Nanobody mutations against a Rickettsia DUF1543 protein

The target is a DUF1543 domain-containing protein from an unclassified Rickettsia.

Target sequence: MKFFENQNNNKPKLFIFYLGGKIEKCNIEIHDVIFVVGQTDIEIANKIKEKWIGSIKSLHIDSWFMIENVDGFEIEVNQDKIKSTSNNLFLLI

Starting nanobody, numbered sequentially along the chain: QVQLQESGGGLVQAGGSLRLSCAASGSVENFQLMTWYRQAPGKQREWVATMSSRGTAGYASSVEGRFTLSRDNAKNTVYLQMNSLKPEDTAVYYCNLLYYLEAYWGQGTQVTVSS

Modelled complex:
């Protein structure tokens, strides 16, 4: 089952998730913002699990967005992975 | 362990409205996402709408402005209000729950929109 799939576009999509929850032994709620690229709900759920530093039991998603346009520019996910030996600096938008 | 039951489907004329319900059996105190998908005969299952646990909703472009997600926390139920229905909305509608980052599925409810 593919998350956010439509008939005309099978490309992976860029998502932002605003996460909240608790870390073990911390009485204060924490929040984080993560960026996830994925096509399926299982793939996206696995990447949230990898990036979330708190307990899964306490995890809630406060908001989320699929990022397709920024400042009037279309954003697409390049399916080629960035090589680890690249010395380019990227600004995530 | 978590079981989902969709309801509210049926036959409706174009331009009409239906409200689908997705009720969770058991305790689902802290789900992450709830999603509606639909599948028409001979087509791939497609995303319709997703709501986060704190109420942020997103919609496929084909339904945006016509469909609205809402939830009733006391009843452990999420609703999909479908207005201005079109024959192309005809499908089996499935709810999906991401709970403790695991996916759970209902059995589906049929929506048929006649022209």
């Amino acid at each position: 089952m593919k998350f956010f799939e439509n008939q005309n576009n099978n490309k992976p999509k860029l998502f932002i998730f605003y996460l909240g929850g608790k870390i073990e032994k911390c009485n204060i709620e924490i929040h984080d913002v993560i960026f996830v690229v994925g096509q399926t709900d299982i793939e996206i759920a696995n990447k949230i699990k990898e990036k979330w530093i708190g307990s899964i039991k306490s995890l809630h998603i406060d908001s989320w967005f699929m990022i397709e346009n920024v400042d009037g520019f279309e954003i697409e996910v390049n399916q080629d992975k960035i090589k680890s030996t690249s010395n380019n600096l990227f600004l995530l938008i | 362990q978590v079981q989902l039951q969709e309801s509210g489907g049926g036959l409706v004329q174009a331009g009409g409205s239906l409200r689908l319900s997705c009720a969770a059996s058991g305790s689902v105190e802290n789900f992450q996402l709830m999603t509606w998908y639909r599948q028409a005969p001979g087509k791939q299952r497609e995303w319709v709408a997703t709501m986060s646990s704190r109420g942020t909703a997103g919609y496929a472009s084909s339904v945006e402005g016509r469909f609205t997600l809402s939830r009733d926390n006391a009843k452990n139920t999420v609703y999909l209000q479908m207005n201005s229905l079109k024959p192309e909305d005809t499908a089996v509608y499935y709810c999906n729950l991401l709970y403790y980052l695991e996916a759970y599925w209902g059995q589906g409810t049929q929506v048929t929109v006649s022209s």

Every structure here, and every gain, loss or tie, is computed rather than measured.

What does L101→I do in the nanobody's CDR3, where the leucine rests against target I48, K49, I56 and L59?

Result: Predicted affinity falls, so the starting design remains the current lead. Isoleucine trades target I48 for A45, and binder T56 loses contact with target W64. Branching nearer the backbone may fit this hydrophobic patch less well.

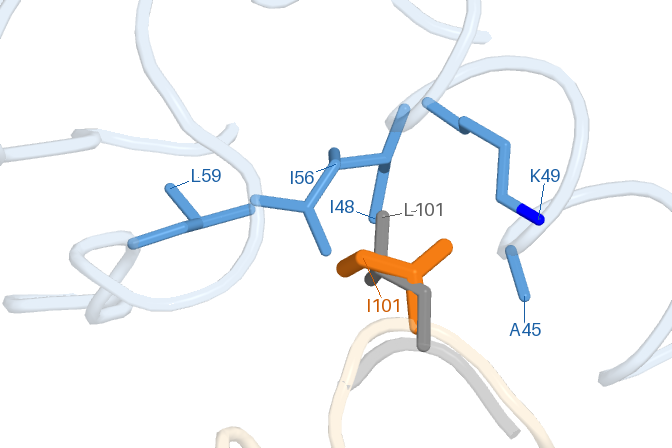
L101→I beside target A45, I48, K49, I56 and L59, with the old side chain gray, the new one orange and target residues blue. In every panel, a dashed line is a polar contact in that particular model; the discussion ignores those that don't recur across predictions.

How does Y100→R fare, replacing a CDR3 tyrosine that lies against target K57?

Result: Predicted affinity rises, and this mutant becomes the current lead. The arginine puts a positive charge near the positive lysine, so the contacts do not explain the gain.

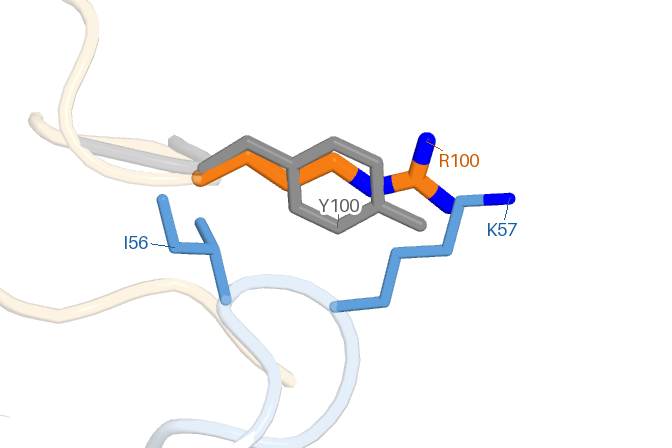
Y100→R with target I56 and K57.

What about T56→S in CDR2? The threonine touches target S63 and W64 and hydrogen-bonds to W64 and the backbone of D62.

Result: The predicted effect is positive, and the mutation is kept. Serine gives up the D62 bond but adds one to the W64 backbone. Losing a methyl group may let it settle closer to this target strand.

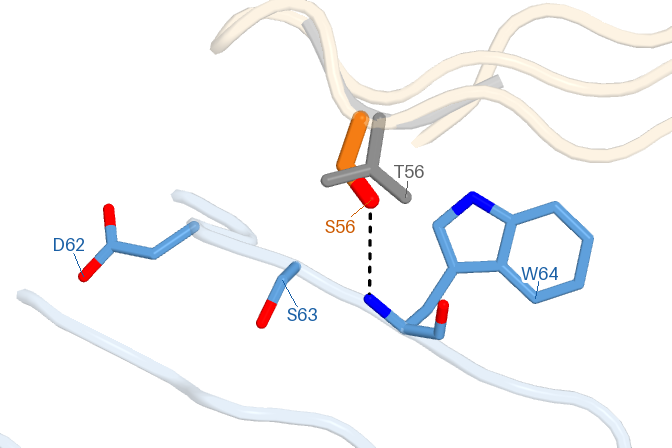
T56→S with target D62, S63 and W64.

What if R100→E reverses the charge of the arginine leaning on target K57?

Result: The mutation is predicted to be neutral, and the lead keeps arginine. Glutamate touches K57 without forming a salt bridge, suggesting that charge matters little here.

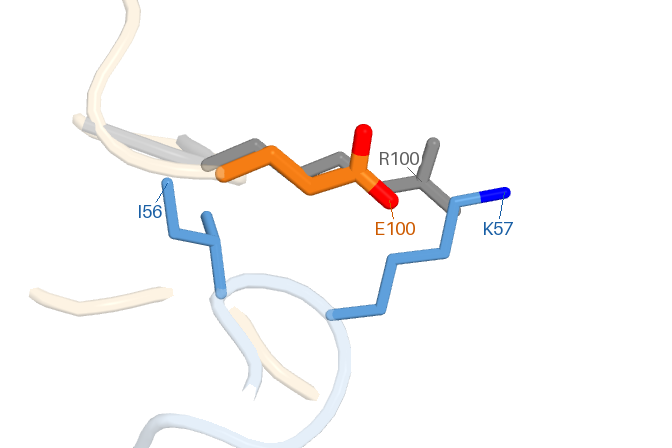
R100→E with target I56 and K57.

What comes of L98→F/L101→Y in CDR3? Binder L98 meets target A45, while L101 covers the I48, K49, I56 and L59 patch.

Result: Predicted affinity falls sharply, and no reliable binding arrangement emerges. Aromatic rings may be too bulky here, though this mutant cannot separate the two mutations.

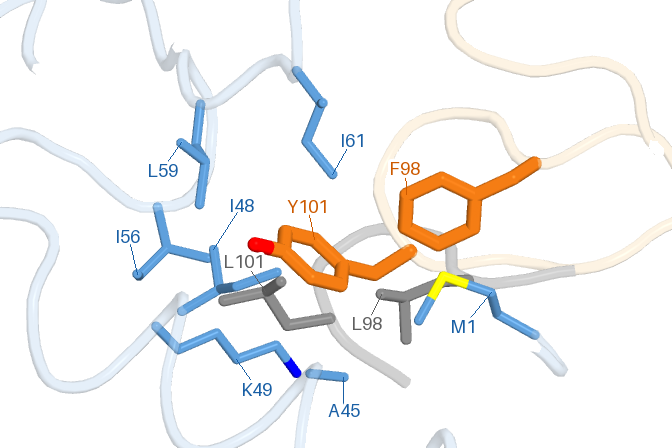
L98→F/L101→Y with target residues including A45, I48, K49, I56 and L59.

How does S52→D/R100→S perform? The CDR2 serine touches target I61 and hydrogen-bonds to its backbone, and the arginine contacts target K57.

Result: The mutant ranks far lower and cannot be placed on the target with confidence. Either mutation could be responsible, although aspartate lacks the hydroxyl that bonded to I61.

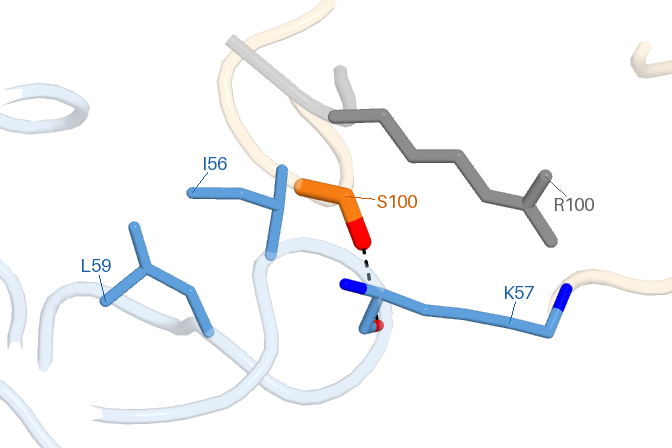
R100→S with target I56, K57 and L59.

What happens with S56→N, where the serine touches target S63 and hydrogen-bonds to W64?

Result: Predicted affinity decreases. Asparagine keeps those bonds and adds another to W64, and new contacts appear with target F3, E5 and D62, so the contacts leave the loss unexplained. Since serine also outranks threonine, small size may be what counts.

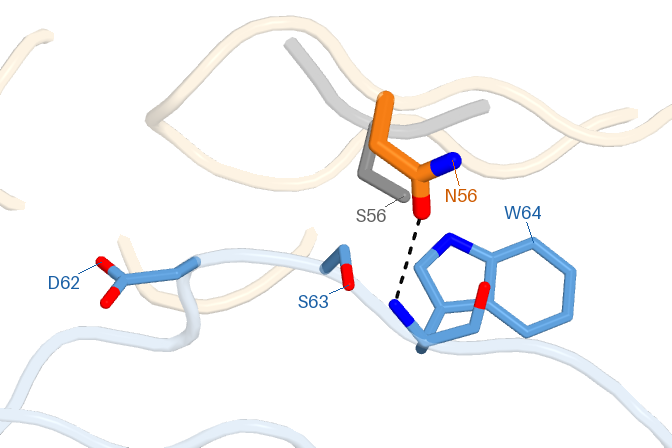
S56→N with target D62, S63 and W64.

What is the effect of R54→H/R100→W? In CDR2, R54 hydrogen-bonds to target H60 and forms a salt bridge with D62, while R100 lies against target K57.

Result: The pair is predicted to be strongly deleterious. Both new rings touch the same target residues as before, but the hydrogen bond and salt bridge vanish, even as binder S53 gains a bond to the target I61 backbone. The lost charge pair is a plausible cause, though tryptophan may contribute.

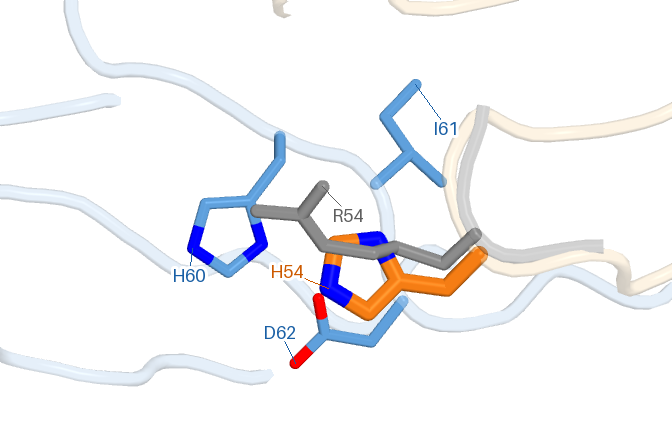
R54→H with target H60, I61 and D62.

And L33→V/G58→I? The CDR1 leucine packs against target I61 and W64, and the CDR2 glycine only grazes W64.

Result: Predicted affinity drops steeply, leaving the complex uncertain. Valine may be too short to reach its hydrophobic partners, or isoleucine may crowd a spot that had no side chain.

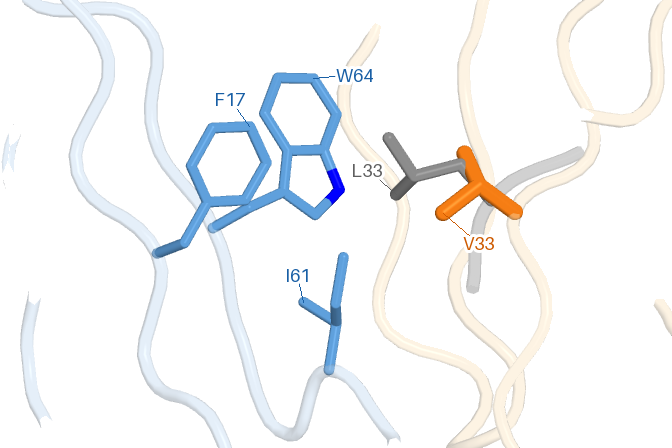
L33→V overlaid on the lead's pose, with target F17, I61 and W64.

What does M51→V/L101→E do? The CDR2 methionine brushes target W64, and the leucine sits on target I48, K49, I56 and L59.

Result: The predicted effect is strongly negative, with no dependable model of the complex. Burying a carboxylate among hydrophobic side chains is probably costly even near K49, but the valine's share is unknown.

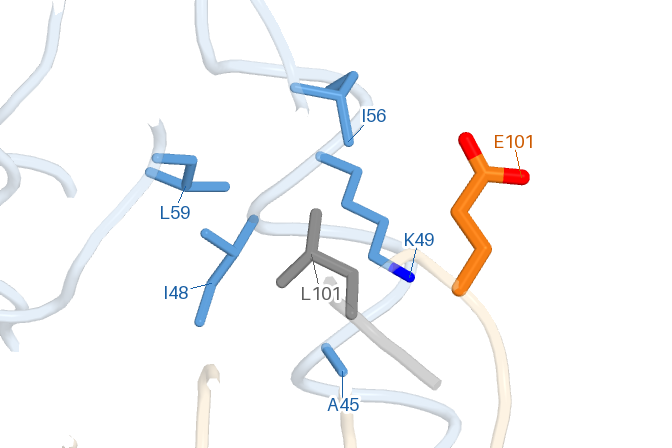
L101→E with target A45, I48, K49, I56 and L59.

What does S52→D do alone, replacing the serine bonded to the target I61 backbone?

Result: It ranks far lower, again without a trustworthy pose, so this mutation suffices to account for the S52→D/R100→S loss. A larger, negative group probably suits neither the tight approach to the strand nor nearby target D62.

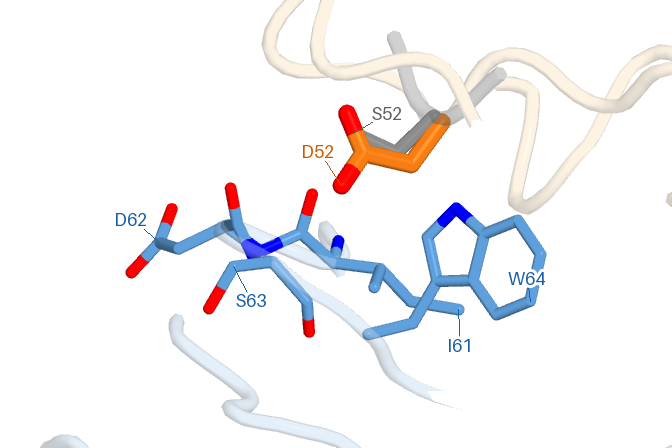
S52→D overlaid on the lead's pose, with target I61, D62, S63 and W64.

How does Q32→N/S52→T compare? The CDR1 glutamine touches target L59 and I61 and hydrogen-bonds to the L59 backbone, while the serine bonds to the I61 backbone.

Result: Predicted affinity decreases greatly. Asparagine keeps its bond but no longer packs against L59, and threonine loses the I61 bond. Binder S56 also loses its bonds to target W64, although binder Y37 gains one to target D41. Together the mutations seem to loosen the hold on the strand.

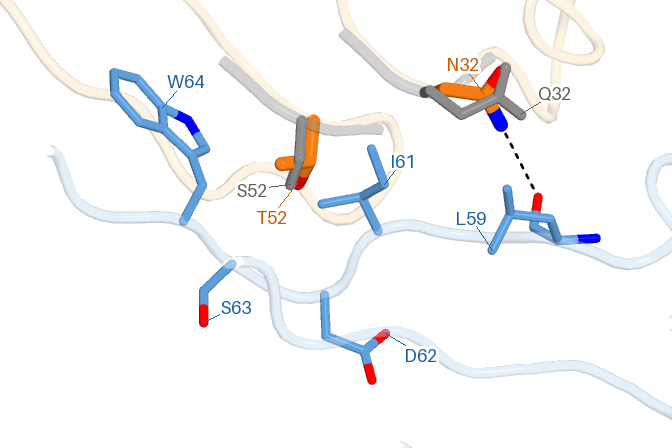
Q32→N/S52→T with target L59, I61, D62, S63 and W64.

What follows from R54→S, at the arginine that engages target H60 and D62?

Result: Predicted affinity falls. Serine bonds to the backbone of target I61 and D62 but loses H60 and the salt bridge. Arginine's reach and charge appear to be worth more than these replacement bonds.

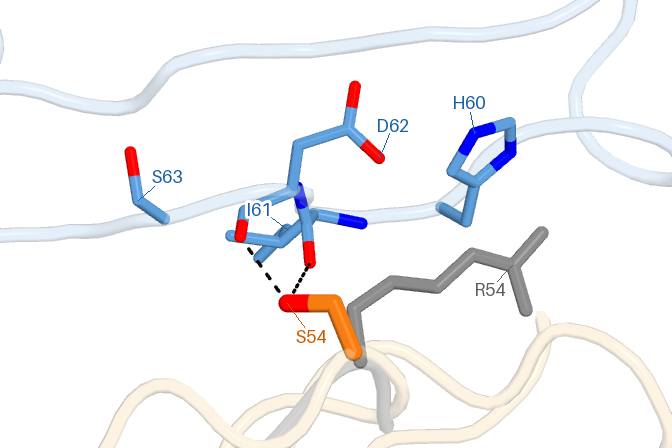
R54→S with target H60, I61, D62 and S63.

How does L101→Y fare by itself, replacing the leucine on target I48, K49, I56 and L59?

Result: It is predicted to be highly deleterious, and no convincing complex forms. Tyrosine alone can thus account for the L98→F/L101→Y loss. With isoleucine also ranking lower, the patch seems to prefer leucine's particular shape.

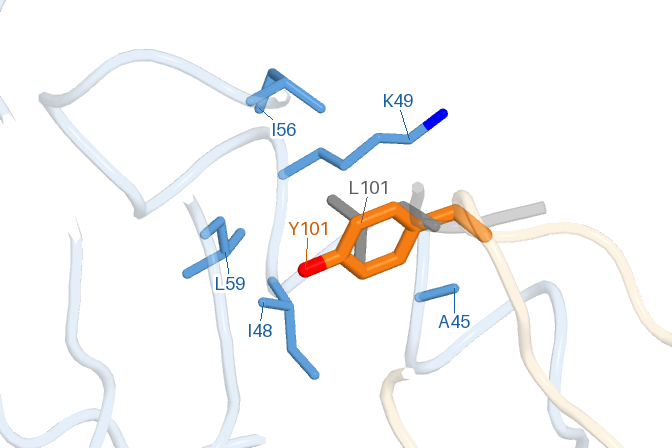
L101→Y with target A45, I48, K49, I56 and L59.

What about N30→L/S52→Y? The CDR1 asparagine lightly touches target L59 and H60, and the serine bonds to the target I61 backbone.

Result: The mutant ranks much lower and binds in a different modelled orientation. Leucine skims target I61 and D62, while tyrosine meets K13, F15 and M66 and bonds to the Q39 backbone. The ring may not fit the serine's old space, though leucine's role is not isolated.

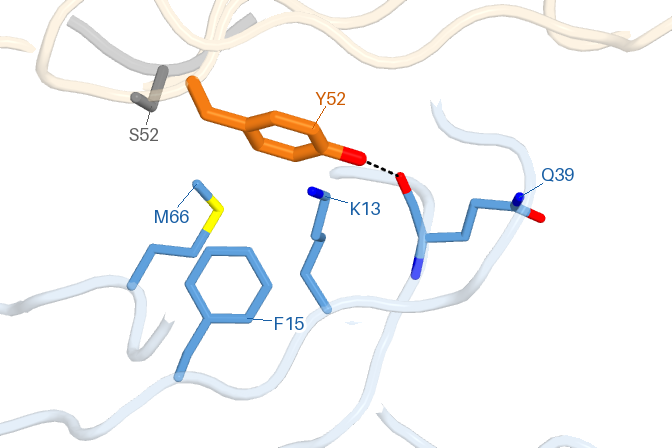
S52→Y with target K13, F15, Q39 and M66, the lead overlaid on the mutant's pose.

What does Q32→I do, where the glutamine lies against target L59 and I61 and bonds to the L59 backbone?

Result: Predicted affinity falls a long way. Isoleucine touches both residues but cannot make the hydrogen bond. Elsewhere, contacts with target F4 and A45 appear, while binder W47 leaves target M66 and binder N96 loses its bond to target D41. Hydrophobic packing apparently cannot replace the amide.

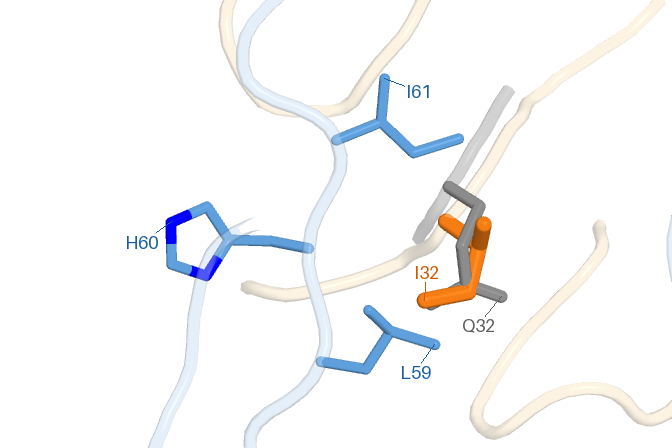
Q32→I with target L59, H60 and I61.

What comes of M34→L/A103→S? The CDR1 methionine has no consistent target contact, and the CDR3 alanine just reaches target D41 and I42.

Result: Predicted affinity increases, making this the current lead. Serine hydrogen-bonds to D41, binder N96 now packs against D41, and binder L101 adds target A45. The new bond is a likely contributor, but leucine, still without steady target contact, could help by shaping the nanobody itself.

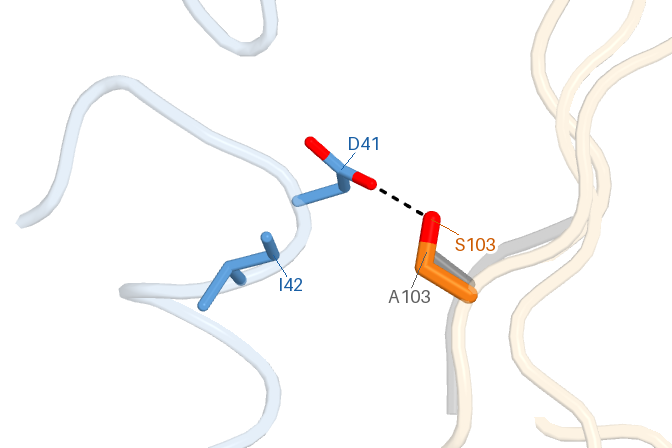
A103→S with target D41 and I42.

The best design overall carries M34→L/T56→S/Y100→R/A103→S. It ranks far higher than the start, and its interface is predicted with confidence.

Final sequence: QVQLQESGGGLVQAGGSLRLSCAASGSVENFQLLTWYRQAPGKQREWVATMSSRGSAGYASSVEGRFTLSRDNAKNTVYLQMNSLKPEDTAVYYCNLLYRLESYWGQGTQVTVSS

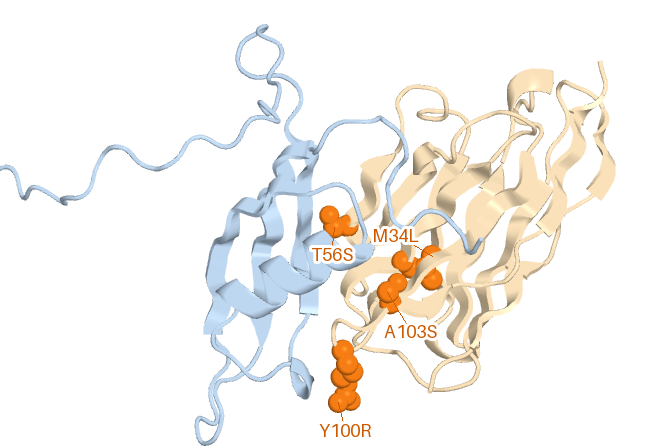
The final complex, with the target pale blue, the binder pale orange and side chains that differ from the start as orange spheres.

What does this target want from a binder?

Along target L59 to W64, the predictions favor precisely sized hydrogen-bonding side chains: glutamine at binder position 32 and serines at 52 and 56, with arginine at 54 pairing with target D62. Binder L33, W47 and T50 supply packing around target F17, I61, W64 and M66.

On the target's helices, they favor leucine at binder position 101 for the A45, I48, K49, I56 and L59 patch, supported by L98. Polar side chains at binder 96 and 103 bond to target D41, although serine 103 was tested only together with leucine 34. Binder position 100 accepts either charge.

The predictions disfavor added bulk or negative charge at binder 52, isoleucine or tyrosine at 101, larger side chains at 56, and removing the amide at 32 or the salt bridge at 54.